A nanobody against the archaeal toxin RelE

The nanobody covers a surface built from a strand near the target's N-terminus and neighbouring helices, where charged, polar and hydrophobic side chains lie close together. The target is RelE, an addiction module toxin from Archaea.

Target sequence: MYNLDIKPEADKIFSKLSKKNKKQLAIIYKKIEEIRNNPEHDYKFLRTPLQSFKRVHIDKHFVLIFKIDHENEIVDIYYFDHHDKVYEWQPKE

Starting nanobody: QLQLVESGGGLVQAGGSMRLSCAASRNVDTLNVGWHRQAPGKQRELVAKIEDDRTDYADSVKGRFTISRDNTKNTVYLQMNSLKVEDTAVYYCAAKYFLQPQEYWGQGTQVTVSS

Predicted complex (target, then binder):
Amino acid sequence: MYNLDIKPEADKIFSKLSKKNKKQLAIIYKKIEEIRNNPEHDYKFLRTPLQSFKRVHIDKHFVLIFKIDHENEIVDIYYFDHHDKVYEWQPKE
Amino acid sequence: QLQLVESGGGLVQAGGSMRLSCAASRNVDTLNVGWHRQAPGKQRELVAKIEDDRTDYADSVKGRFTISRDNTKNTVYLQMNSLKVEDTAVYYCAAKYFLQPQEYWGQGTQVTVSS
Repeated sequence: MYNLDIKPEADKIFSKLSKKNKKQLAIIYKKIEEIRNNPEHDYKFLRTPLQSFKRVHIDKHFVLIFKIDHENEIVDIYYFDHHDKVYEWQPKE
Repeated sequence: QLQLVESGGGLVQAGGSMRLSCAASRNVDTLNVGWHRQAPGKQRELVAKIEDDRTDYADSVKGRFTISRDNTKNTVYLQMNSLKVEDTAVYYCAAKYFLQPQEYWGQGTQVTVSS
């Protein structure tokens, strides 16, 4: 199982979900555990300009955005939003 | 990664009070947090934990210690009252993300209770 790093922006989003939609947060963390157990799976990438990021769907209309660092065995969680808003996201790091 | 830094330890007289702080590099409202302690020659033991605003305590500290958190400061506290010499130990903060098995540990802070 790869280690987990929840980046500051995703951490803030998850903090808000813990108060507003804990059911959705539980689904997100279960998916994170699946990714940490299956880091070699061929996850889909986002399109340009976000093509360095992988994504999975949550609840049909939402997207979890992450990277997998195979060298250090880390899953880095960057962002979560509705699929219609993902390409408005400006990664800060 | 999630980092935890304990502070507030030191020397205190028996019967005194002390508050430990665990500063987290991420929001604490999505963390399950526990305080542990290890006295010389003894096994590390859970002292207090806070999960989803539920608190739980070891029998040896019930009524004397209180765990709490301040989400605006990303900090979890252990308020220790009516301290006894047997409370002397290194105190560690440990945390897990919601539904995740990985534990993150601070480096510890020494608490010494003098008679």

All structures and binding outcomes here are predictions, untested by experiment. Residues are numbered sequentially along each chain, without an antibody scheme, and belong to the nanobody unless assigned to the target.

1. What does serine in place of Pro101, in CDR3, do to the starting design? Result: The modelled interaction gets stronger. Proline rests against the target's Met1, whereas serine hydrogen-bonds to target Glu33 through both backbone and side chain. A polar residue probably suits this charged neighbourhood better. This variant becomes the running best.

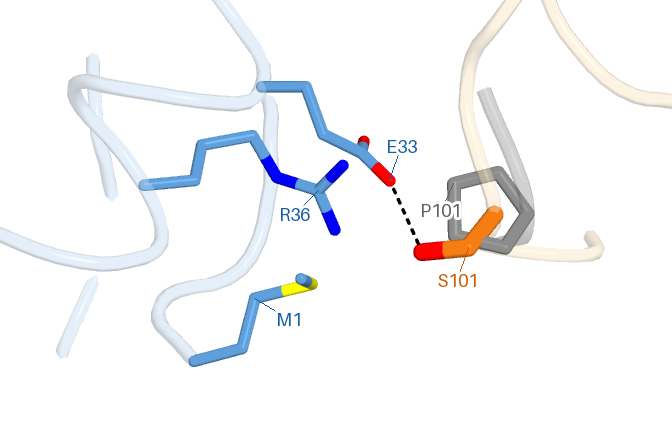
Serine (orange) in place of Pro101 (gray), with target Met1, Glu33 and Arg36 in blue. Here and below, any dashes link polar atoms that lie close in one sampled model; only those that persist from model to model count as bonds in the text.

2. How does the running best respond to methionine in place of Tyr97 and asparagine in place of Gln100, both in CDR3? Result: The pair is predicted to impair binding severely. Tyr97 lies against target Leu4, Ile6 and Tyr29, while Gln100 hydrogen-bonds to the target's Arg36 and Tyr29 backbone. The variant cannot be placed reliably, so its contacts are unknown.

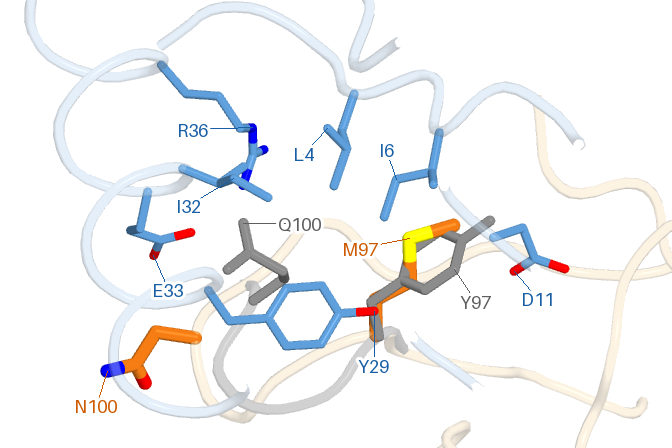
Methionine in place of Tyr97 and asparagine in place of Gln100, overlaid on the earlier pose near target Leu4, Tyr29 and Arg36.

3. What about phenylalanine in place of Arg26, in CDR1, with isoleucine in place of Phe98, in CDR3? Result: Expected affinity falls sharply, and no dependable pose emerges. Phenylalanine cannot reproduce the salt bridge from Arg26 to target Asp5, though disturbing Phe98, which lies along the target helix from Lys22 to Tyr29, may also contribute.

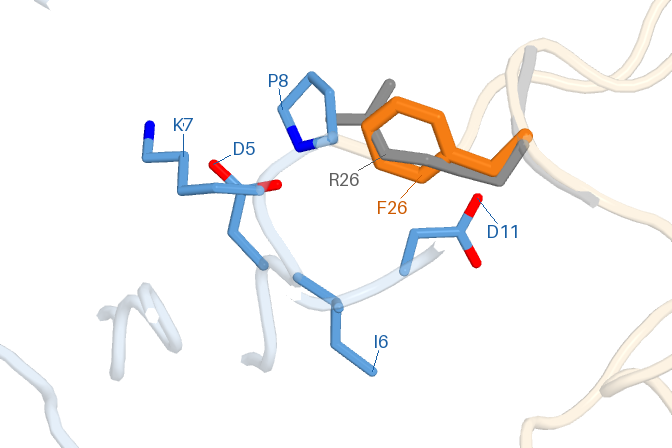
Phenylalanine in place of Arg26, near target Asp5, Ile6 and Asp11.

4. What follows from asparagine in place of Tyr97 and phenylalanine in place of Tyr104, also in CDR3? Result: The modelled interaction gets much weaker. Asn97 reaches only target Tyr29, and Phe104, lacking a hydroxyl, loses the hydrogen bond to the target's Leu4 backbone. The Arg26 salt bridge also disappears, suggesting a wider disturbance.

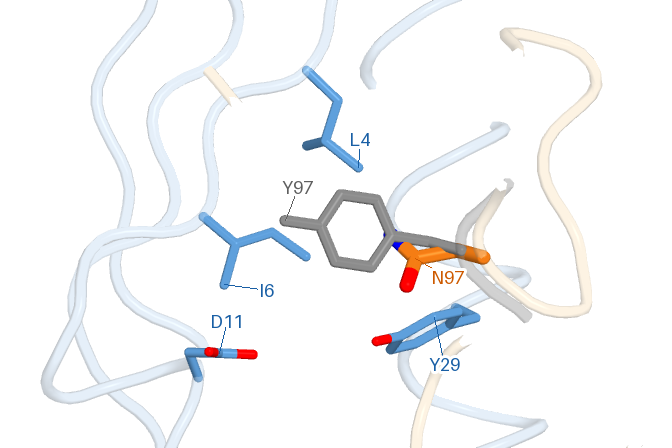
Asparagine in place of Tyr97, beside target Leu4, Ile6 and Tyr29.

5. And lysine in place of Tyr97, by itself? Result: This mutation is expected to reduce affinity greatly. There is no trustworthy pose to inspect, but a flexible, charged side chain is probably a poor substitute for a ring on the target's hydrophobic patch.

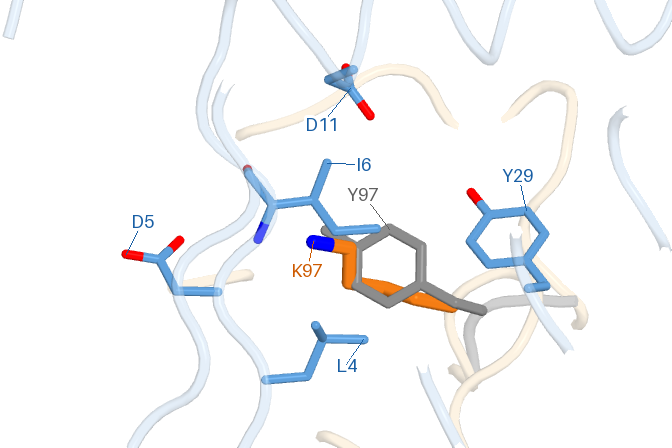
Lysine in place of Tyr97, overlaid on the earlier pose near target Leu4, Ile6 and Tyr29.

6. How does glutamate in place of Gln102, in CDR3, fare? Result: It is predicted to impair binding. Glutamate forms a salt bridge with target Arg36 but gives up glutamine's hydrogen bonds to the target's Asn3 and Leu4 backbone. Ser101 also loses a bond to target Glu33. The amide, which can donate hydrogen bonds, seems worth more here than a charge.

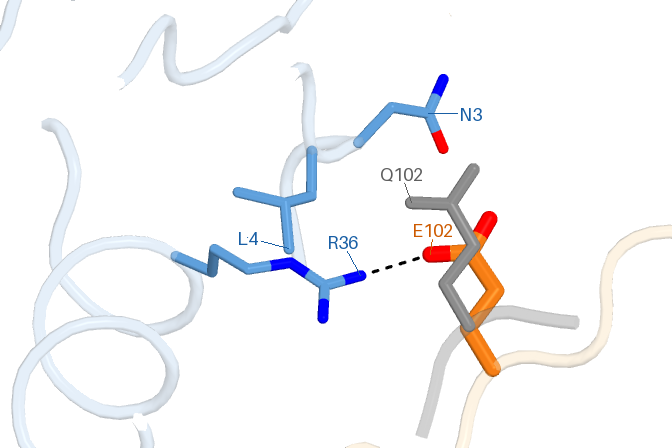
Glutamate in place of Gln102, with target Asn3, Leu4 and Arg36.

7. What happens in CDR1 with lysine in place of Arg26 and histidine in place of Asn27? Result: The modelled interaction gets weaker. Lysine keeps the bridge to target Asp5 but no longer touches target Pro8. Histidine reaches target Lys12 but loses asparagine's side-chain hydrogen bond to target Asp11. Either mutation could be responsible.

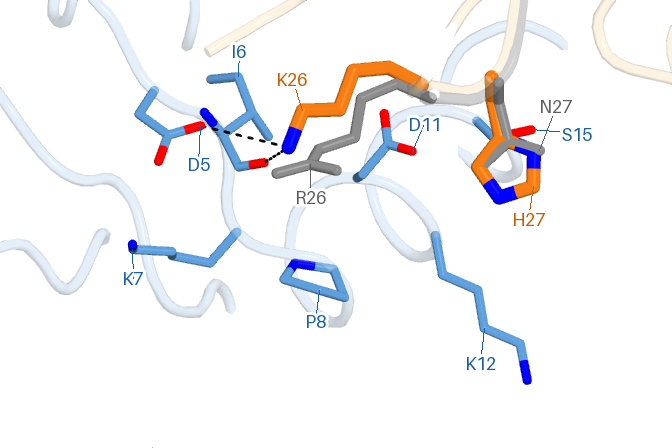
Lysine in place of Arg26 and histidine in place of Asn27, near target Asp5, Pro8, Asp11 and Lys12.

8. What does aspartate in place of Ser101 do? Result: Predicted binding is about the same, and the running best keeps serine. Aspartate trades the bonds to target Glu33 for contact with target Met1 and a salt bridge to target Arg36, which loses its bond to Gln102. Gains and losses appear to cancel.

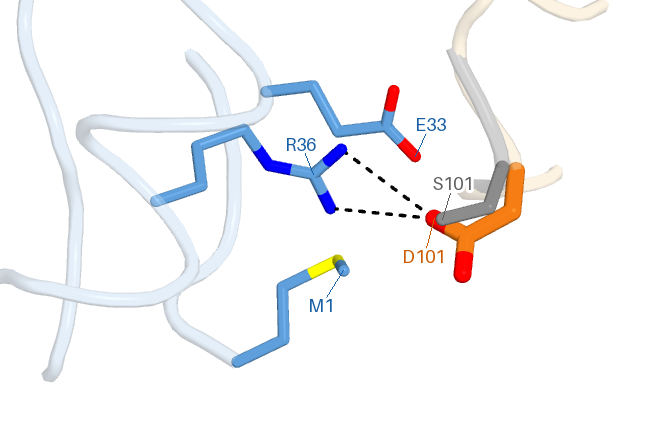
Aspartate in place of Ser101, among target Met1, Glu33 and Arg36.

9. How about leucine in place of Tyr97 with histidine in place of Gln100? Result: A large drop in affinity is expected. The variant has no reliable placement. Leucine may be unable to cover the patch that tyrosine spans, but this step cannot separate its effect from histidine's.

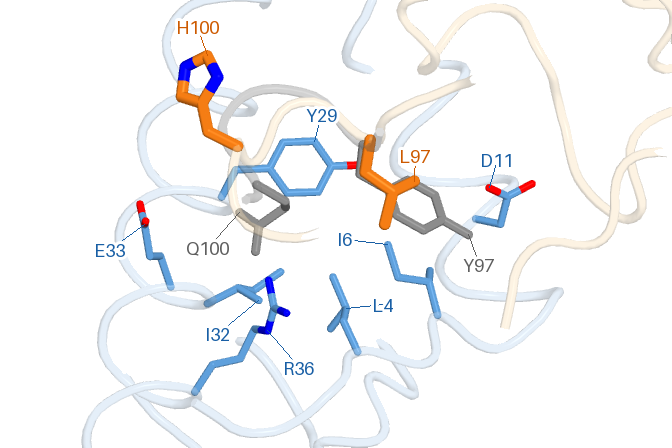
Leucine in place of Tyr97 and histidine in place of Gln100, near target Leu4, Ile6, Tyr29 and Arg36.

10. What comes of serine in place of Asp29, in CDR1, and valine in place of Tyr97? Result: The modelled interaction gets far weaker, and the pose is uncertain. In the running best, Asp29 hydrogen-bonds to target Ser15 and pairs with target Lys19. The variant removes both that negative charge and the Tyr97 ring.

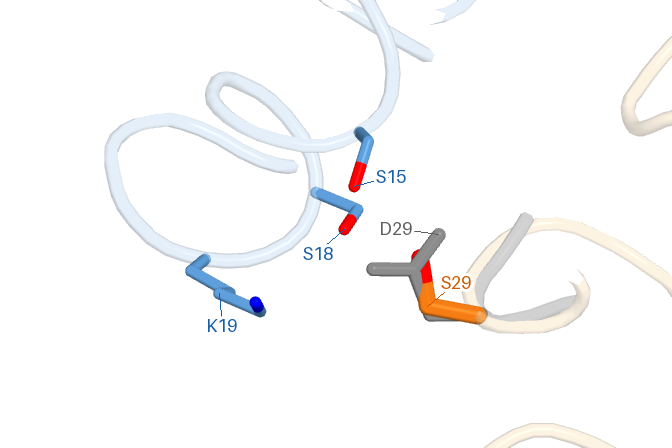
Serine in place of Asp29, overlaid on the earlier pose beside target Ser15, Ser18 and Lys19.

11. What if valine in place of Thr30, in CDR1, accompanies glutamate in place of Gln102? Result: Together they are expected to reduce affinity. Valine touches target Phe14 and Ser15 just as threonine does, while glutamate again exchanges hydrogen bonds for a bridge to target Arg36. Step 6 suggests that glutamate accounts for the loss.

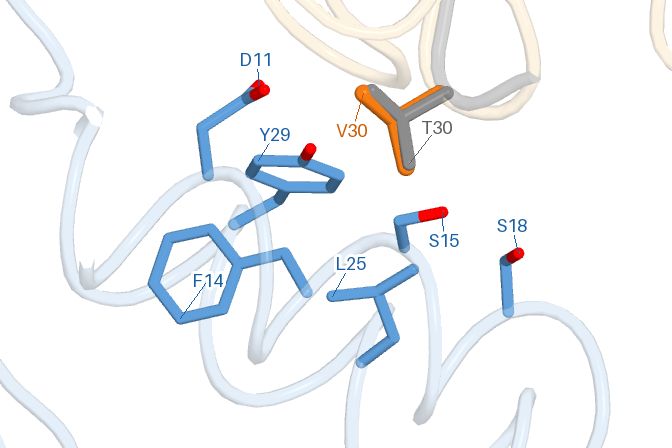
Valine in place of Thr30, near target Phe14 and Ser15.

12. Where do serine in place of Asp29 and histidine in place of Gln100 lead? Result: They are predicted to impair binding greatly. Serine keeps a hydrogen bond to target Ser15 but loses the bridge to target Lys19. Histidine gives up target Leu4 and Arg36 and bonds to target Glu33, which loses a bond to Ser101, perhaps through competition.

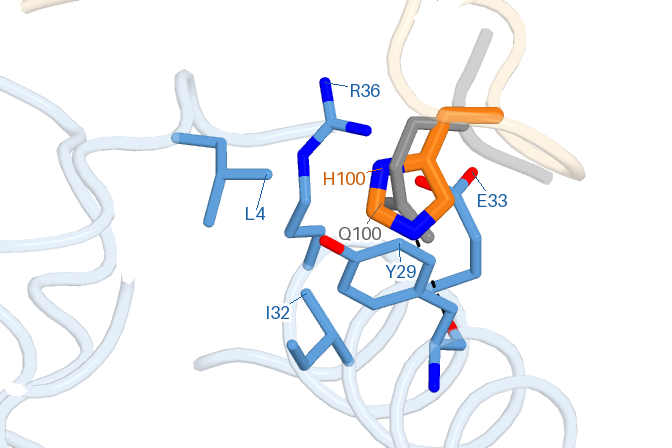
Histidine in place of Gln100, with target Tyr29, Ile32, Glu33 and Arg36.

13. What is the effect of aspartate in place of Phe98 and tryptophan in place of Gln100? Result: Modelled binding is much weaker, with no credible pose. A charge replaces a ring lying along the target helix, and tryptophan may be too bulky near target Tyr29, but neither explanation can be confirmed.

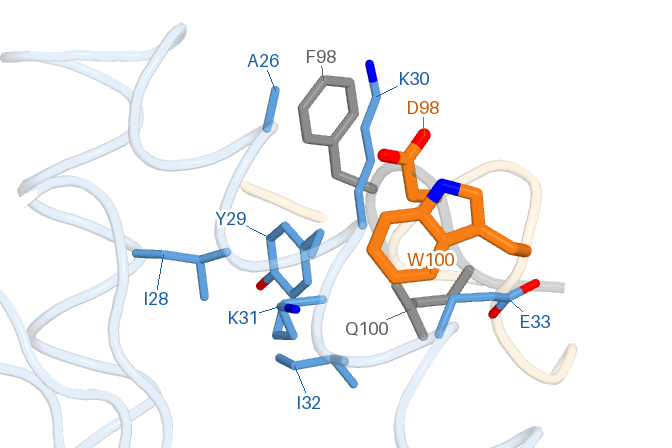
Aspartate in place of Phe98 and tryptophan in place of Gln100, overlaid on the earlier pose near target Ala26, Tyr29 and Glu33.

14. How does serine in place of Arg26 fare alone? Result: It is expected to reduce affinity. Arginine pairs with the target's Asp5, bonds to its Ile6 backbone and lies against its Pro8 and Asp11. Serine merely grazes that last residue, so length and positive charge probably both matter.

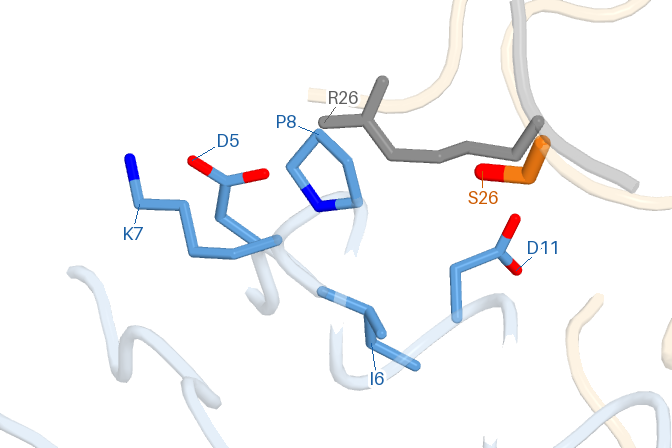
Serine in place of Arg26, with target Asp5, Ile6, Pro8 and Asp11.

15. What of glutamate in place of Asp52, in CDR2, with leucine in place of Gln100? Result: The pair is predicted to improve binding. Either acid bridges to target Lys22. Leucine gives up glutamine's hydrogen bonds and settles against target Tyr29, Ile32 and Glu33, while Ser101 gains a bond to target Arg36. Nonpolar contact may suit this site, though neither mutation is isolated. Both enter the running best.

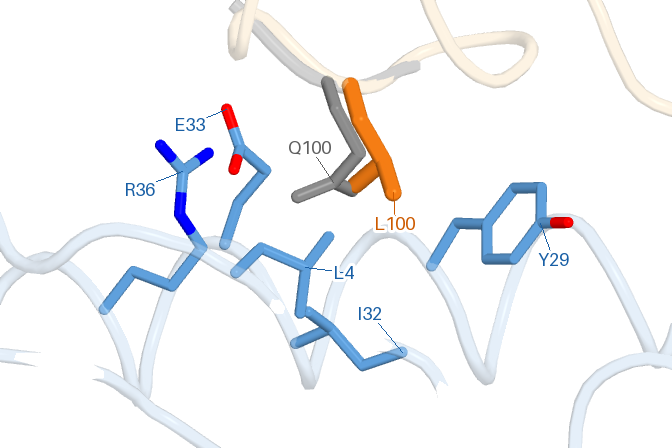
Leucine in place of Gln100, beside target Tyr29, Ile32, Glu33 and Arg36.

16. What happens with glycine in place of Phe98 and valine in place of Leu100? Result: The modelled interaction gets stronger, and both are kept. By now Phe98 touches only target Tyr29, which glycine scarcely reaches. Valine also meets that tyrosine, exchanging target Ile32 and Glu33 for target Arg36, and Thr30 gains contact with target Phe14. These contacts do not clearly explain the improvement.

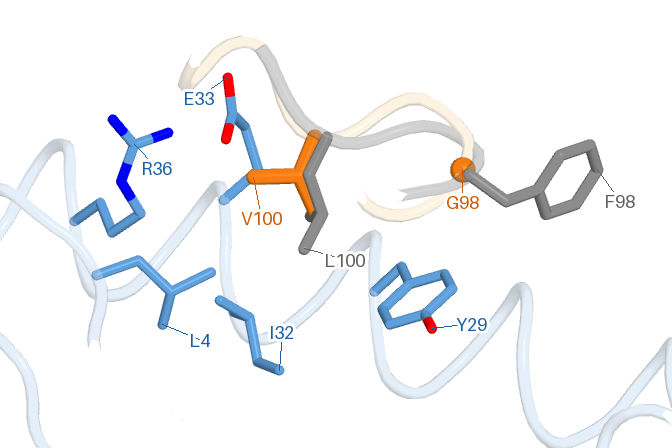
Glycine in place of Phe98 and valine in place of Leu100, near target Tyr29 and Arg36.

The best design overall carries Glu52, Gly98, Val100 and Ser101. Its interface is modelled with confidence, and it is predicted to bind far better than the starting nanobody.

Final sequence: QLQLVESGGGLVQAGGSMRLSCAASRNVDTLNVGWHRQAPGKQRELVAKIEEDRTDYADSVKGRFTISRDNTKNTVYLQMNSLKVEDTAVYYCAAKYGLVSQEYWGQGTQVTVSS

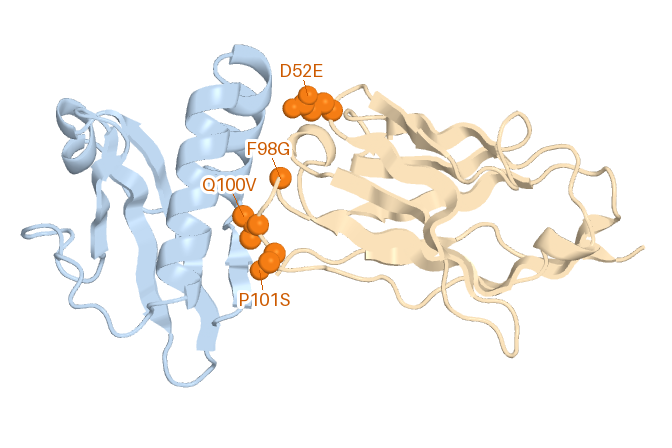
The final complex, with the target pale blue, the nanobody pale orange and side chains that differ from the start as orange spheres.

What, then, does this target want? In CDR3, the predictions favor tyrosine at position 97, against target Ile6 and Tyr29. Every variant lacking it fares far worse, although only lysine is tried alone. They also favor an aliphatic residue at 100, a small polar one at 101 near target Glu33 and Arg36, and glutamine at 102. Tyr104 supplies a hydrogen bond to the target's Leu4 backbone. Position 98 needs no ring, at least alongside Val100.

In CDR1, the predictions favor complementary charges and hydrogen bonds: Arg26 for target Asp5, Asn27 for target Asp11, and Asp29 for target Ser15 and Lys19, with Thr30 resting against target Phe14.

They argue against replacing Tyr97, shortening Arg26 or making position 102 acidic. Less certainly, since the evidence comes from paired mutations, they also disfavor a ring at position 100 and losing the charge of Asp29.